The target was PRTRC system protein C from Lentisphaerota.

Target sequence: MSSENTNTPAKRTFRFNGMVLDDPDPNMTPEKVLEFYTPLHAELNNSVIKGPSIGADGTKTYKIEVKIGDNN

Starting antibody Fv, with its heavy chain (HC) and light chain (LC) each numbered sequentially: VH: QVQLVQSGAEVKKPGASVKVSCKAFGYTFTDYYIHWVRQAPGQGLEWVGWIIPALDYARYAQKFQGRVTMTRDTSISTAYMELSRLRSDDTAVYYCARQLIFSNPPKMSWGQGTMVTVSS VL: DIQMTQSPSSVSASVGDRVTIACQASQYIEDLLNWYQQRPGKAPQLLIYAADSLQSGVPSRFSGSGSGTDFTLTINSLQPEDFATYYCQQLIFAPFTFGGGTKLEIK

Backbone model:
Amino acid sequence: MSSENTNTPAKRTFRFNGMVLDDPDPNMTPEKVLEFYTPLHAELNNSVIKGPSIGADGTKTYKIEVKIGDNN
Amino acid sequence: QVQLVQSGAEVKKPGASVKVSCKAFGYTFTDYYIHWVRQAPGQGLEWVGWIIPALDYARYAQKFQGRVTMTRDTSISTAYMELSRLRSDDTAVYYCARQLIFSNPPKMSWGQGTMVTVSS
Amino acid sequence: DIQMTQSPSSVSASVGDRVTIACQASQYIEDLLNWYQQRPGKAPQLLIYAADSLQSGVPSRFSGSGSGTDFTLTINSLQPEDFATYYCQQLIFAPFTFGGGTKLEIK
């Protein structure tokens, strides 16, 4: 535990299409992280965040899923 | 045909700054992270930081925080790394490397490296 | 920061040998590990991503395995062009740290 700690959030990962996305700022909400990546990949505008699921080491995993069918 | 071409070798005195460029060819510059990695003579690889060119957003390893700035100019598909307050242990080859955002395989490509020598 | 420990730091081997290089992470990194080959005087090149997936164009004598914290690169039937330094790198949390390297020398 370091110097605490306002900047010692629980570890988390973000997944899109099975890929891990780097967490740009541990203090961002998951919704802000999604918003952060949207300019890179426009289909994220039609996506939702699921989770978190908690891994054995306590890591939170959020999944970003594109809404299927809405864009056909 | 994909190529990252870096600027030429630099010799600097302690306390100076250096700015290394990395020009991208043959791919869509804004679809990739650009990593900066250095390697001191006879030593291993050390991650310095990365930039997301499309967002003009950079993140640095803590040991370089406050001395390194990573920028880019998307109109010429070029990334830059500037390291200030140089000291002799900053002597290294500095590489840029691309990594595809949101995908495997990561489509990694590396620049040829830029030797930066800091000597008094 | 996640420390990546490679072993051995160097190995001497003959053409045709099987060589195994280990990489251990100081915390769980899932399968988010790359292996690189670096020949003297050249930039590193990606060999394996996601712990066990071969990069396009890499000979099948290279293989990777492991997940979590313990990872292995194996070279089956070593060839003259394989004499280089090998690095692992974790890609789960910035800073995306590298192992210290394993130098593979011909006997």

Every structure and binding outcome here was computed, and none was measured.

Round 1 tried HC L55Y in CDR-H2, where the leucine lay against F36, P39 and L40 of the target. The variant's predicted grip on the target loosened. It could not be placed with confidence, so there were no new contacts to inspect, though the tyrosine may have been too bulky for this helical patch. The starting design remained the template.

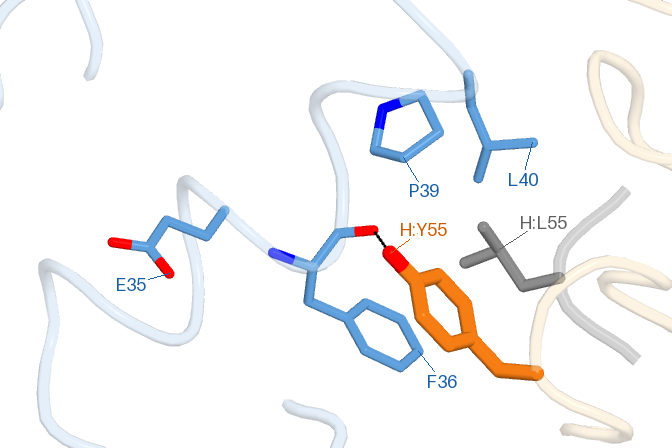
HC L55Y near target E35, F36, P39 and L40, with the old side chain in gray, the new one in orange and target residues in blue. The close-ups each come from a single predicted structure, whose polar contacts are dashed; the discussion ignores those that don't recur across predictions.

Round 2 made HC L55I, replacing the same leucine over target F36, P39 and L40. Once it was introduced, the modelled interaction persisted essentially unaltered. Isoleucine kept F36 and L40 but gave up P39, which suggested that an aliphatic side chain of this size could manage without the proline contact. The template kept its leucine.

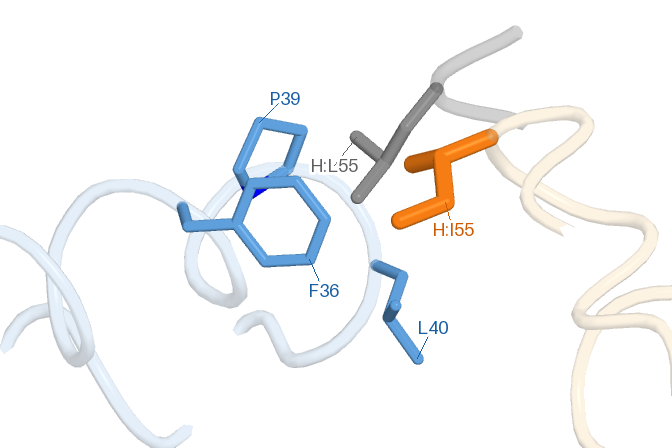
HC L55I beside target F36, P39 and L40.

Round 3 combined HC A54V/LC L32F. The CDR-H2 alanine only grazed target L40, while the CDR-L1 leucine rested on target V20. If both mutations were made, the prediction went, binding would be about the same. The pose shifted, with the valine reaching target P39 and L40 and the phenylalanine covering M19 and V20. Other binder residues also closed in on M19 and V20, while LC Y28 left target D57. The added hydrophobic contact apparently brought no net benefit, and neither mutation was kept.

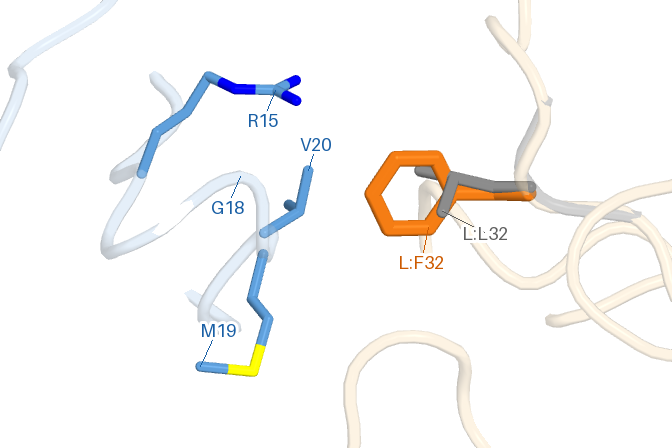
LC L32F with target R15, G18, M19 and V20, the old binder superimposed on the new pose.

Round 4 tested HC N104F/LC Y28A. The CDR-H3 asparagine touched target M19, and the CDR-L1 tyrosine touched target D57. For this variant, binding was expected to stay level with the template. The phenylalanine lay across target G18 and M19, and the alanine scarcely reached D57. LC D31 picked up a salt bridge to target R15, while HC I101 lost target L40. Either both positions were tolerant or gains offset losses; the template was unchanged.

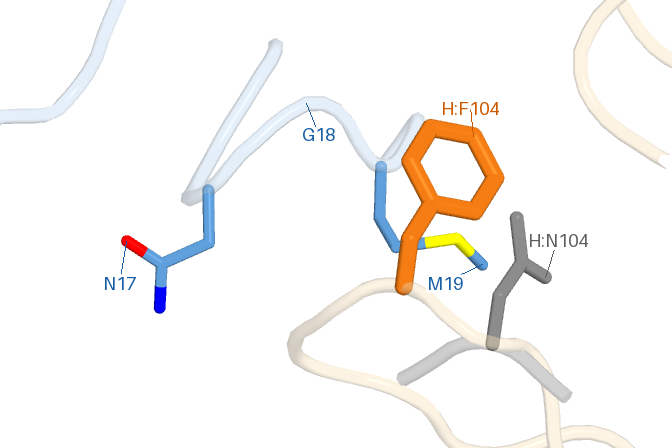
HC N104F next to target N17, G18 and M19.

Round 5 introduced HC S103G/LC F93S. The CDR-H3 serine just brushed target M19, whereas the CDR-L3 phenylalanine sat on target strand residues K11 and T13. In this binder, the pair reduced predicted binding, and it was dropped. No reliable pose emerged. Glycine might have loosened the loop, or the ring might have been missed on the strand, but this round could not separate the two.

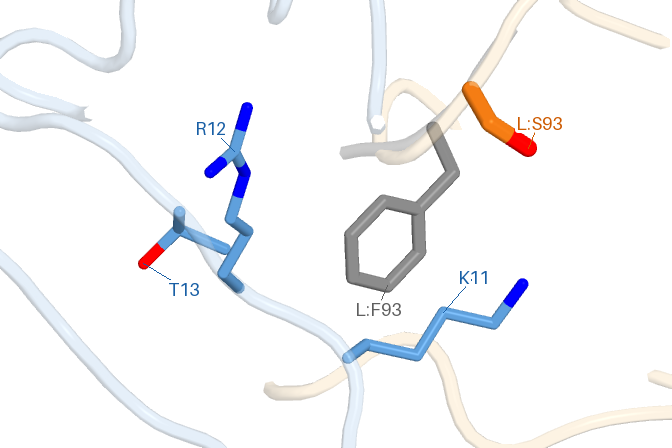
LC F93S alongside target K11, R12 and T13.

Round 6 made HC D31N/LC F96Y. The CDR-H1 aspartate had no consistent partner, and the CDR-L3 phenylalanine lay against target D22. In terms of predicted binding, the pair made the binder far superior to the template. The asparagine touched target L40 and hydrogen-bonded to its backbone, while the tyrosine kept the D22 contact and added a hydrogen bond. HC Y33 also settled against D22, bonding to its backbone and to target Y37, although HC I101 lost L40.

A hydroxyl suits a carboxylate better than a bare ring edge does, so better-satisfied polar groups plausibly explained the gain, but neither mutation could be credited alone. Both went into the new template.

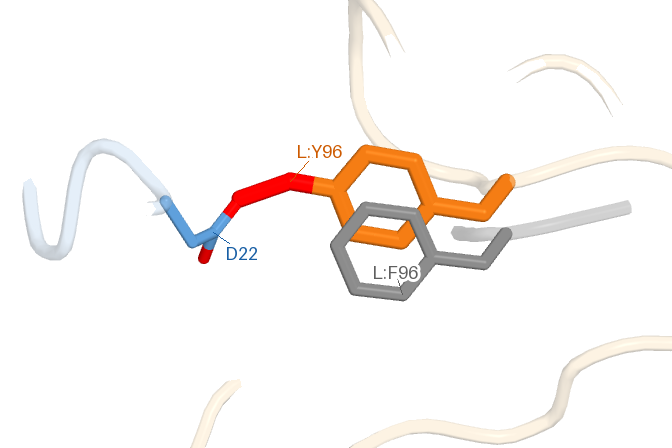
LC F96Y with target D22.

Round 7 tried HC I52D, at a CDR-H2 isoleucine that leaned on target F36 and L40. The variant's computed grip loosened drastically. The aspartate found no lasting partner and the pose moved. Despite a few new contacts, HC Y33 lost its packing against target D22, and the hydrogen bonds from HC W50 to D22 and from HC Y57 to the target P24 backbone broke. A carboxylate was probably too costly to bury against this hydrophobic surface, and the isoleucine stayed.

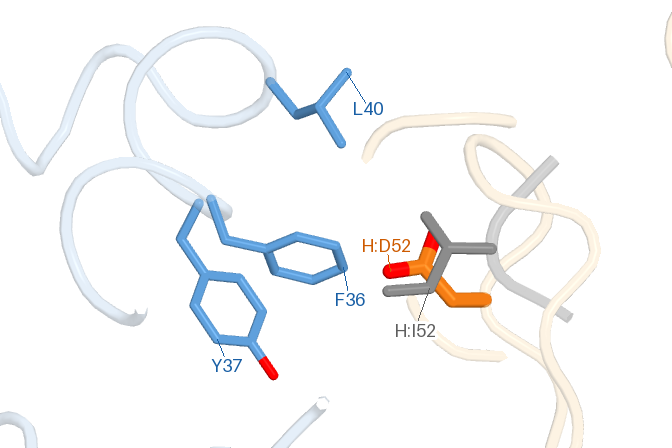
HC I52D near target F36, Y37 and L40.

Round 8 paired HC L55K/LC E30L. In this template the leucine touched target F36 and L40, and the CDR-L1 glutamate formed a salt bridge with target R15. Once the pair was introduced, the predicted interaction weakened greatly, and neither mutation was retained. The binder's placement was too uncertain to read. Putting a charge on the hydrophobic patch and removing the partner of R15 were both plausible causes.

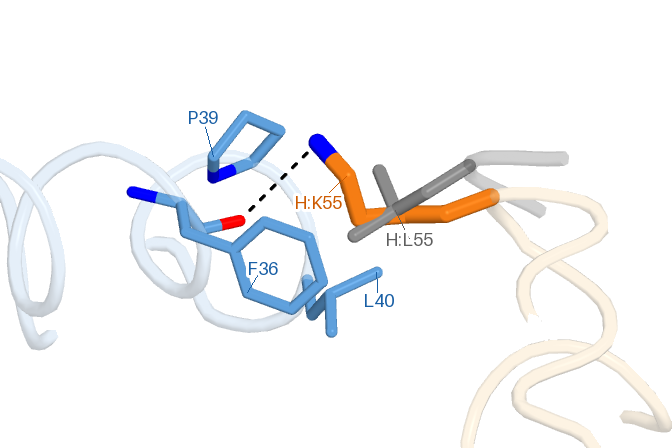
HC L55K beside target F36, P39 and L40.

Round 9 tested HC Y57I/HC I101Q. The CDR-H2 tyrosine lay against target P24 and F36 and hydrogen-bonded to the P24 backbone, while the CDR-H3 isoleucine rested on target Y37. Had these been adopted, binding would have been severely compromised, according to the prediction. Again there was no dependable pose. Isoleucine could not supply the tyrosine's hydrogen bond, and glutamine made a nonpolar contact polar, so either might have been responsible. The template stood.

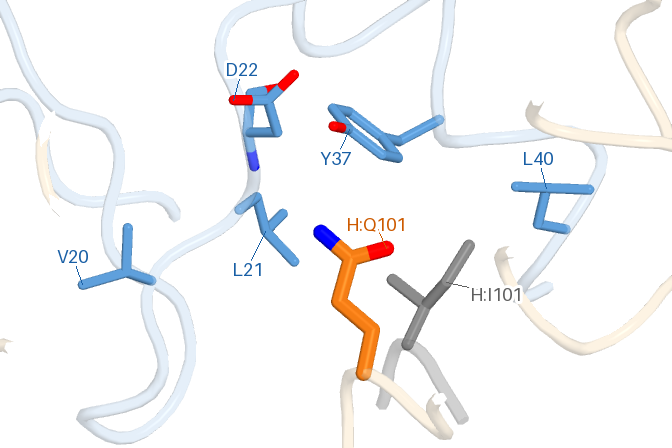
HC I101Q with target V20, L21, D22, Y37 and L40, the variant superimposed on the earlier design's pose.

Round 10 made LC L32I/LC F93G, where the leucine touched target V20 and the phenylalanine covered target K11 and T13. With this variant, binding was expected to decrease relative to the template. Isoleucine still reached V20, but glycine made no sustained contact, and a new hydrogen bond from LC E30 to target T61 evidently did not compensate. The missing ring seemed the likelier cause, though the pairing left that unproven. Both mutations were discarded.

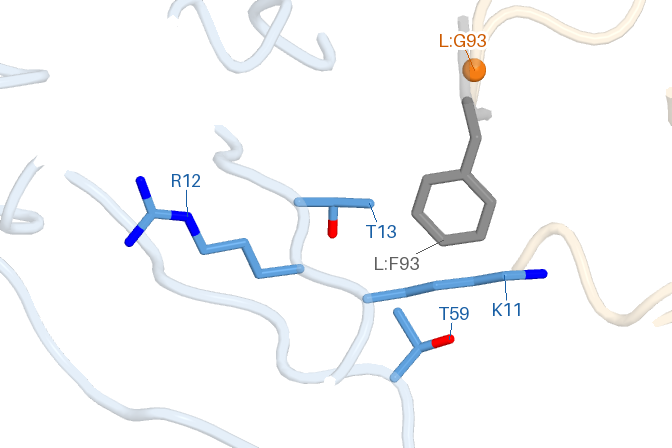
LC F93G near target K11, R12, T13 and T59.

Round 11 took HC L55K by itself, at the leucine over target F36 and L40. In this binder, it sharply reduced modelled binding and was rejected. Lysine still touched both residues, but HC Y33 lost its packing and backbone hydrogen bond at target D22, and HC W50 lost its bond to D22 as well. A charge on the hydrophobic patch may thus have unsettled the neighbouring polar network. This mutation alone was enough for a loss like that in round 8.

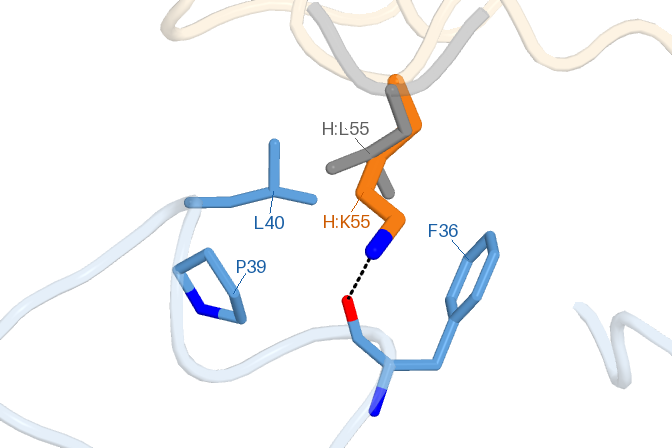
HC L55K with target F36, P39 and L40.

Round 12 combined HC I101T/LC D31L. The isoleucine sat on target Y37, and the CDR-L1 aspartate only skimmed target R15. In terms of expected binding, the pair left the binder inferior to the template, which was kept. Threonine made only glancing contact with target M19, L40 and H41, and the leucine held nothing consistently. HC Y33 traded its interactions with target D22 and Y37 for contact with L40. Together with round 9, this hinted that HC position 101 needed a hydrophobic side chain, though it had not been mutated alone.

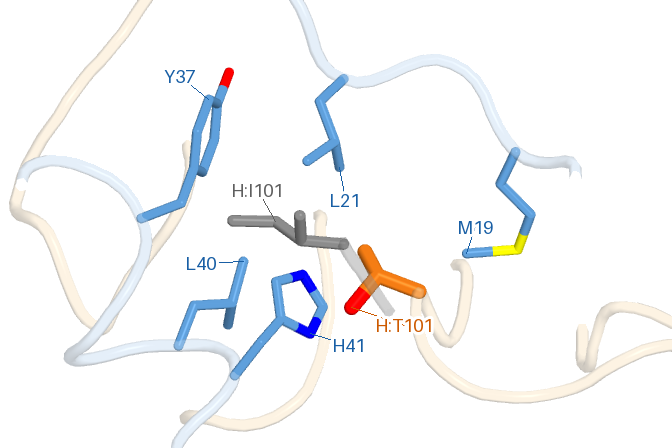
HC I101T among target M19, L21, Y37, L40 and H41.

Round 13 tried LC F93S alone, at the phenylalanine covering target K11 and T13. The variant's predicted grip loosened. Serine retained only a faint contact with K11, while LC E30 again bonded to target T61. The strand seemed to favor a broad nonpolar face across its side chains, and losing that face could also have accounted for the declines in rounds 5 and 10. The phenylalanine stayed.

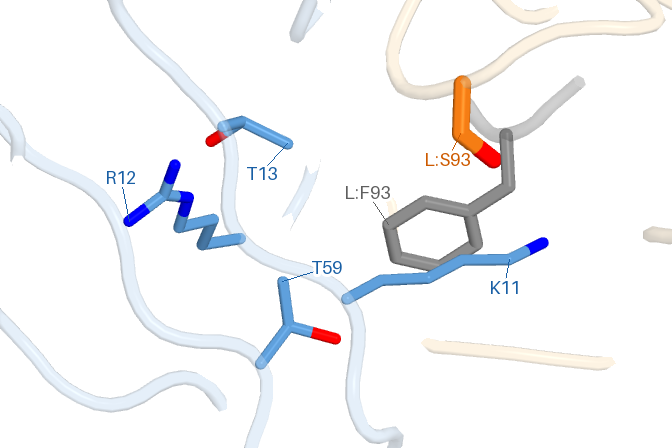
LC F93S beside target K11, R12, T13 and T59.

Round 14 made HC P106R, at a CDR-H3 proline with no regular target contact. Once it was introduced, the computed interaction strengthened. The arginine lay along target V20 and formed a salt bridge with D22, while HC Y57 gained target M28 and HC I52 released L40. The long side chain probably helped by bringing a complementary charge to an aspartate already held by hydrogen bonds. This variant became the template.

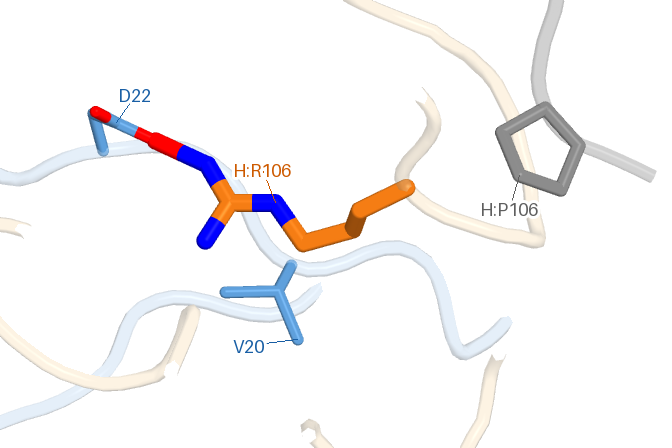
HC P106R with target V20 and D22, the old binder superimposed on the new pose.

Round 15 tested LC S53N, at a CDR-L2 serine that had no stable partner on the target. With this mutation made, binding was predicted to be essentially untouched. The asparagine found no partner either, presumably because the position lay too far from the interface, and it was not carried forward.

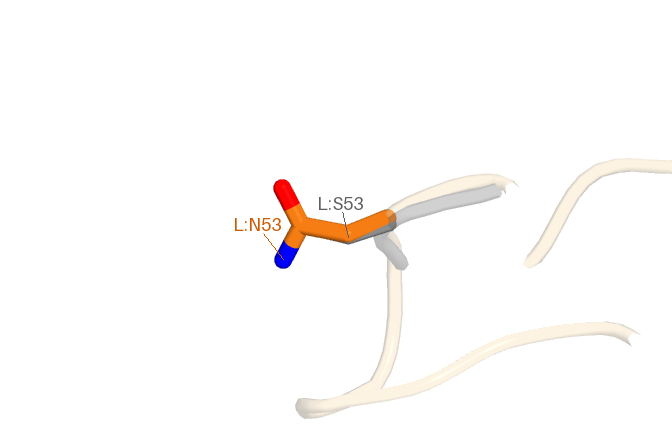
LC S53N, with no target residue near enough to be drawn.

Round 16 paired HC L55I/LC E30L. The leucine now touched target F36, P39 and L40, and the glutamate still bridged to target R15. For this variant, binding was expected to fall below that of the template. Isoleucine lost P39 as HC I52 regained L40, and the new LC leucine hardly reached R15. Since HC L55I had been neutral in round 2, albeit on an earlier template, the broken salt bridge was the likelier cause. Neither mutation was kept.

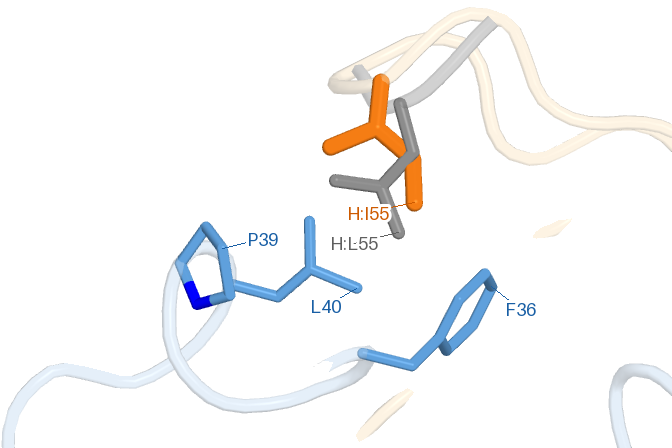
HC L55I next to target F36, P39 and L40.

Round 17 introduced HC L55I/LC F93D. The leucine had the same helical partners, and the phenylalanine spanned target K11, R12 and T13. In this binder, the pair reduced predicted binding and was set aside. The isoleucine behaved as in round 16, while the aspartate made no lasting contact despite the basic residues nearby. As with serine and glycine, the likely problem was lost packing, for which an opposite charge seemed no substitute.

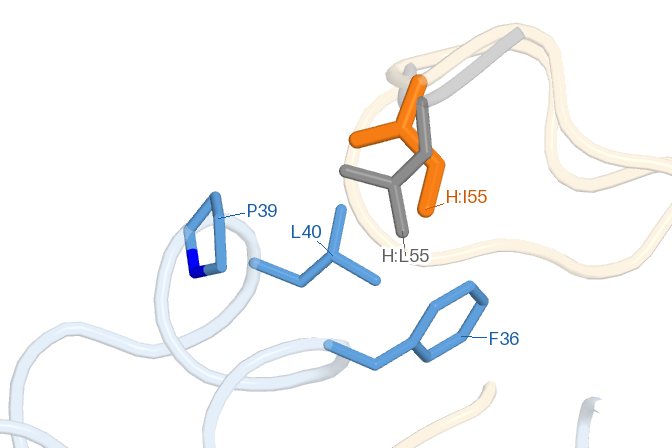
HC L55I near target F36, P39 and L40.

The best design was therefore the round 14 template, HC D31N/HC P106R/LC F96Y. It was predicted to bind far better than the starting Fv, with moderate confidence in the modelled interface.

Final sequence: VH: QVQLVQSGAEVKKPGASVKVSCKAFGYTFTNYYIHWVRQAPGQGLEWVGWIIPALDYARYAQKFQGRVTMTRDTSISTAYMELSRLRSDDTAVYYCARQLIFSNPRKMSWGQGTMVTVSS VL: DIQMTQSPSSVSASVGDRVTIACQASQYIEDLLNWYQQRPGKAPQLLIYAADSLQSGVPSRFSGSGSGTDFTLTINSLQPEDFATYYCQQLIFAPYTFGGGTKLEIK

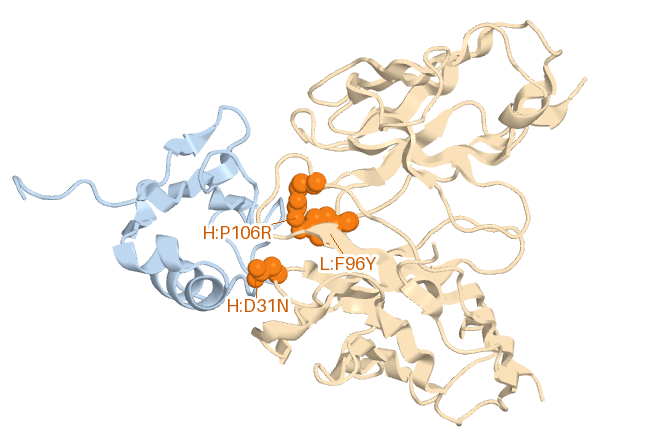
The whole final complex, with the target in pale blue, the binder in pale orange and the side chains that differ from the start as orange spheres.

Overall, the predictions favored a binder that surrounded target D22 with hydrogen bonds and positive charge, supplied by HC Y33, HC W50, LC Y96 and HC R106. HC N31 arrived with LC Y96, but its own share remained unresolved. On the helical patch around target F36 and L40, they favored medium-sized aliphatic residues: isoleucine at HC 52 and leucine or isoleucine at HC 55. HC Y57 on target P24 and HC I101 on target Y37 also looked worth keeping, although that evidence came from paired mutations. HC F102 nestled among target M19, L21, Y37, L40, H41 and L44 and appeared central, but was never mutated. On the target's strands, the models preferred an aromatic ring at LC 93 over K11 to T13 and, probably, an acidic residue at LC 30 opposite R15.

The predictions disfavored aspartate at HC 52, lysine or tyrosine at HC 55, and small or acidic residues at LC 93. Extra hydrophobic bulk at HC 54, HC 104 and LC 32 brought no net gain in the combinations tried. Several losses in predicted binding coincided with weakened contacts at target D22 when the mutation lay elsewhere, so the favored designs were those that preserved both the hydrophobic packing and that polar network.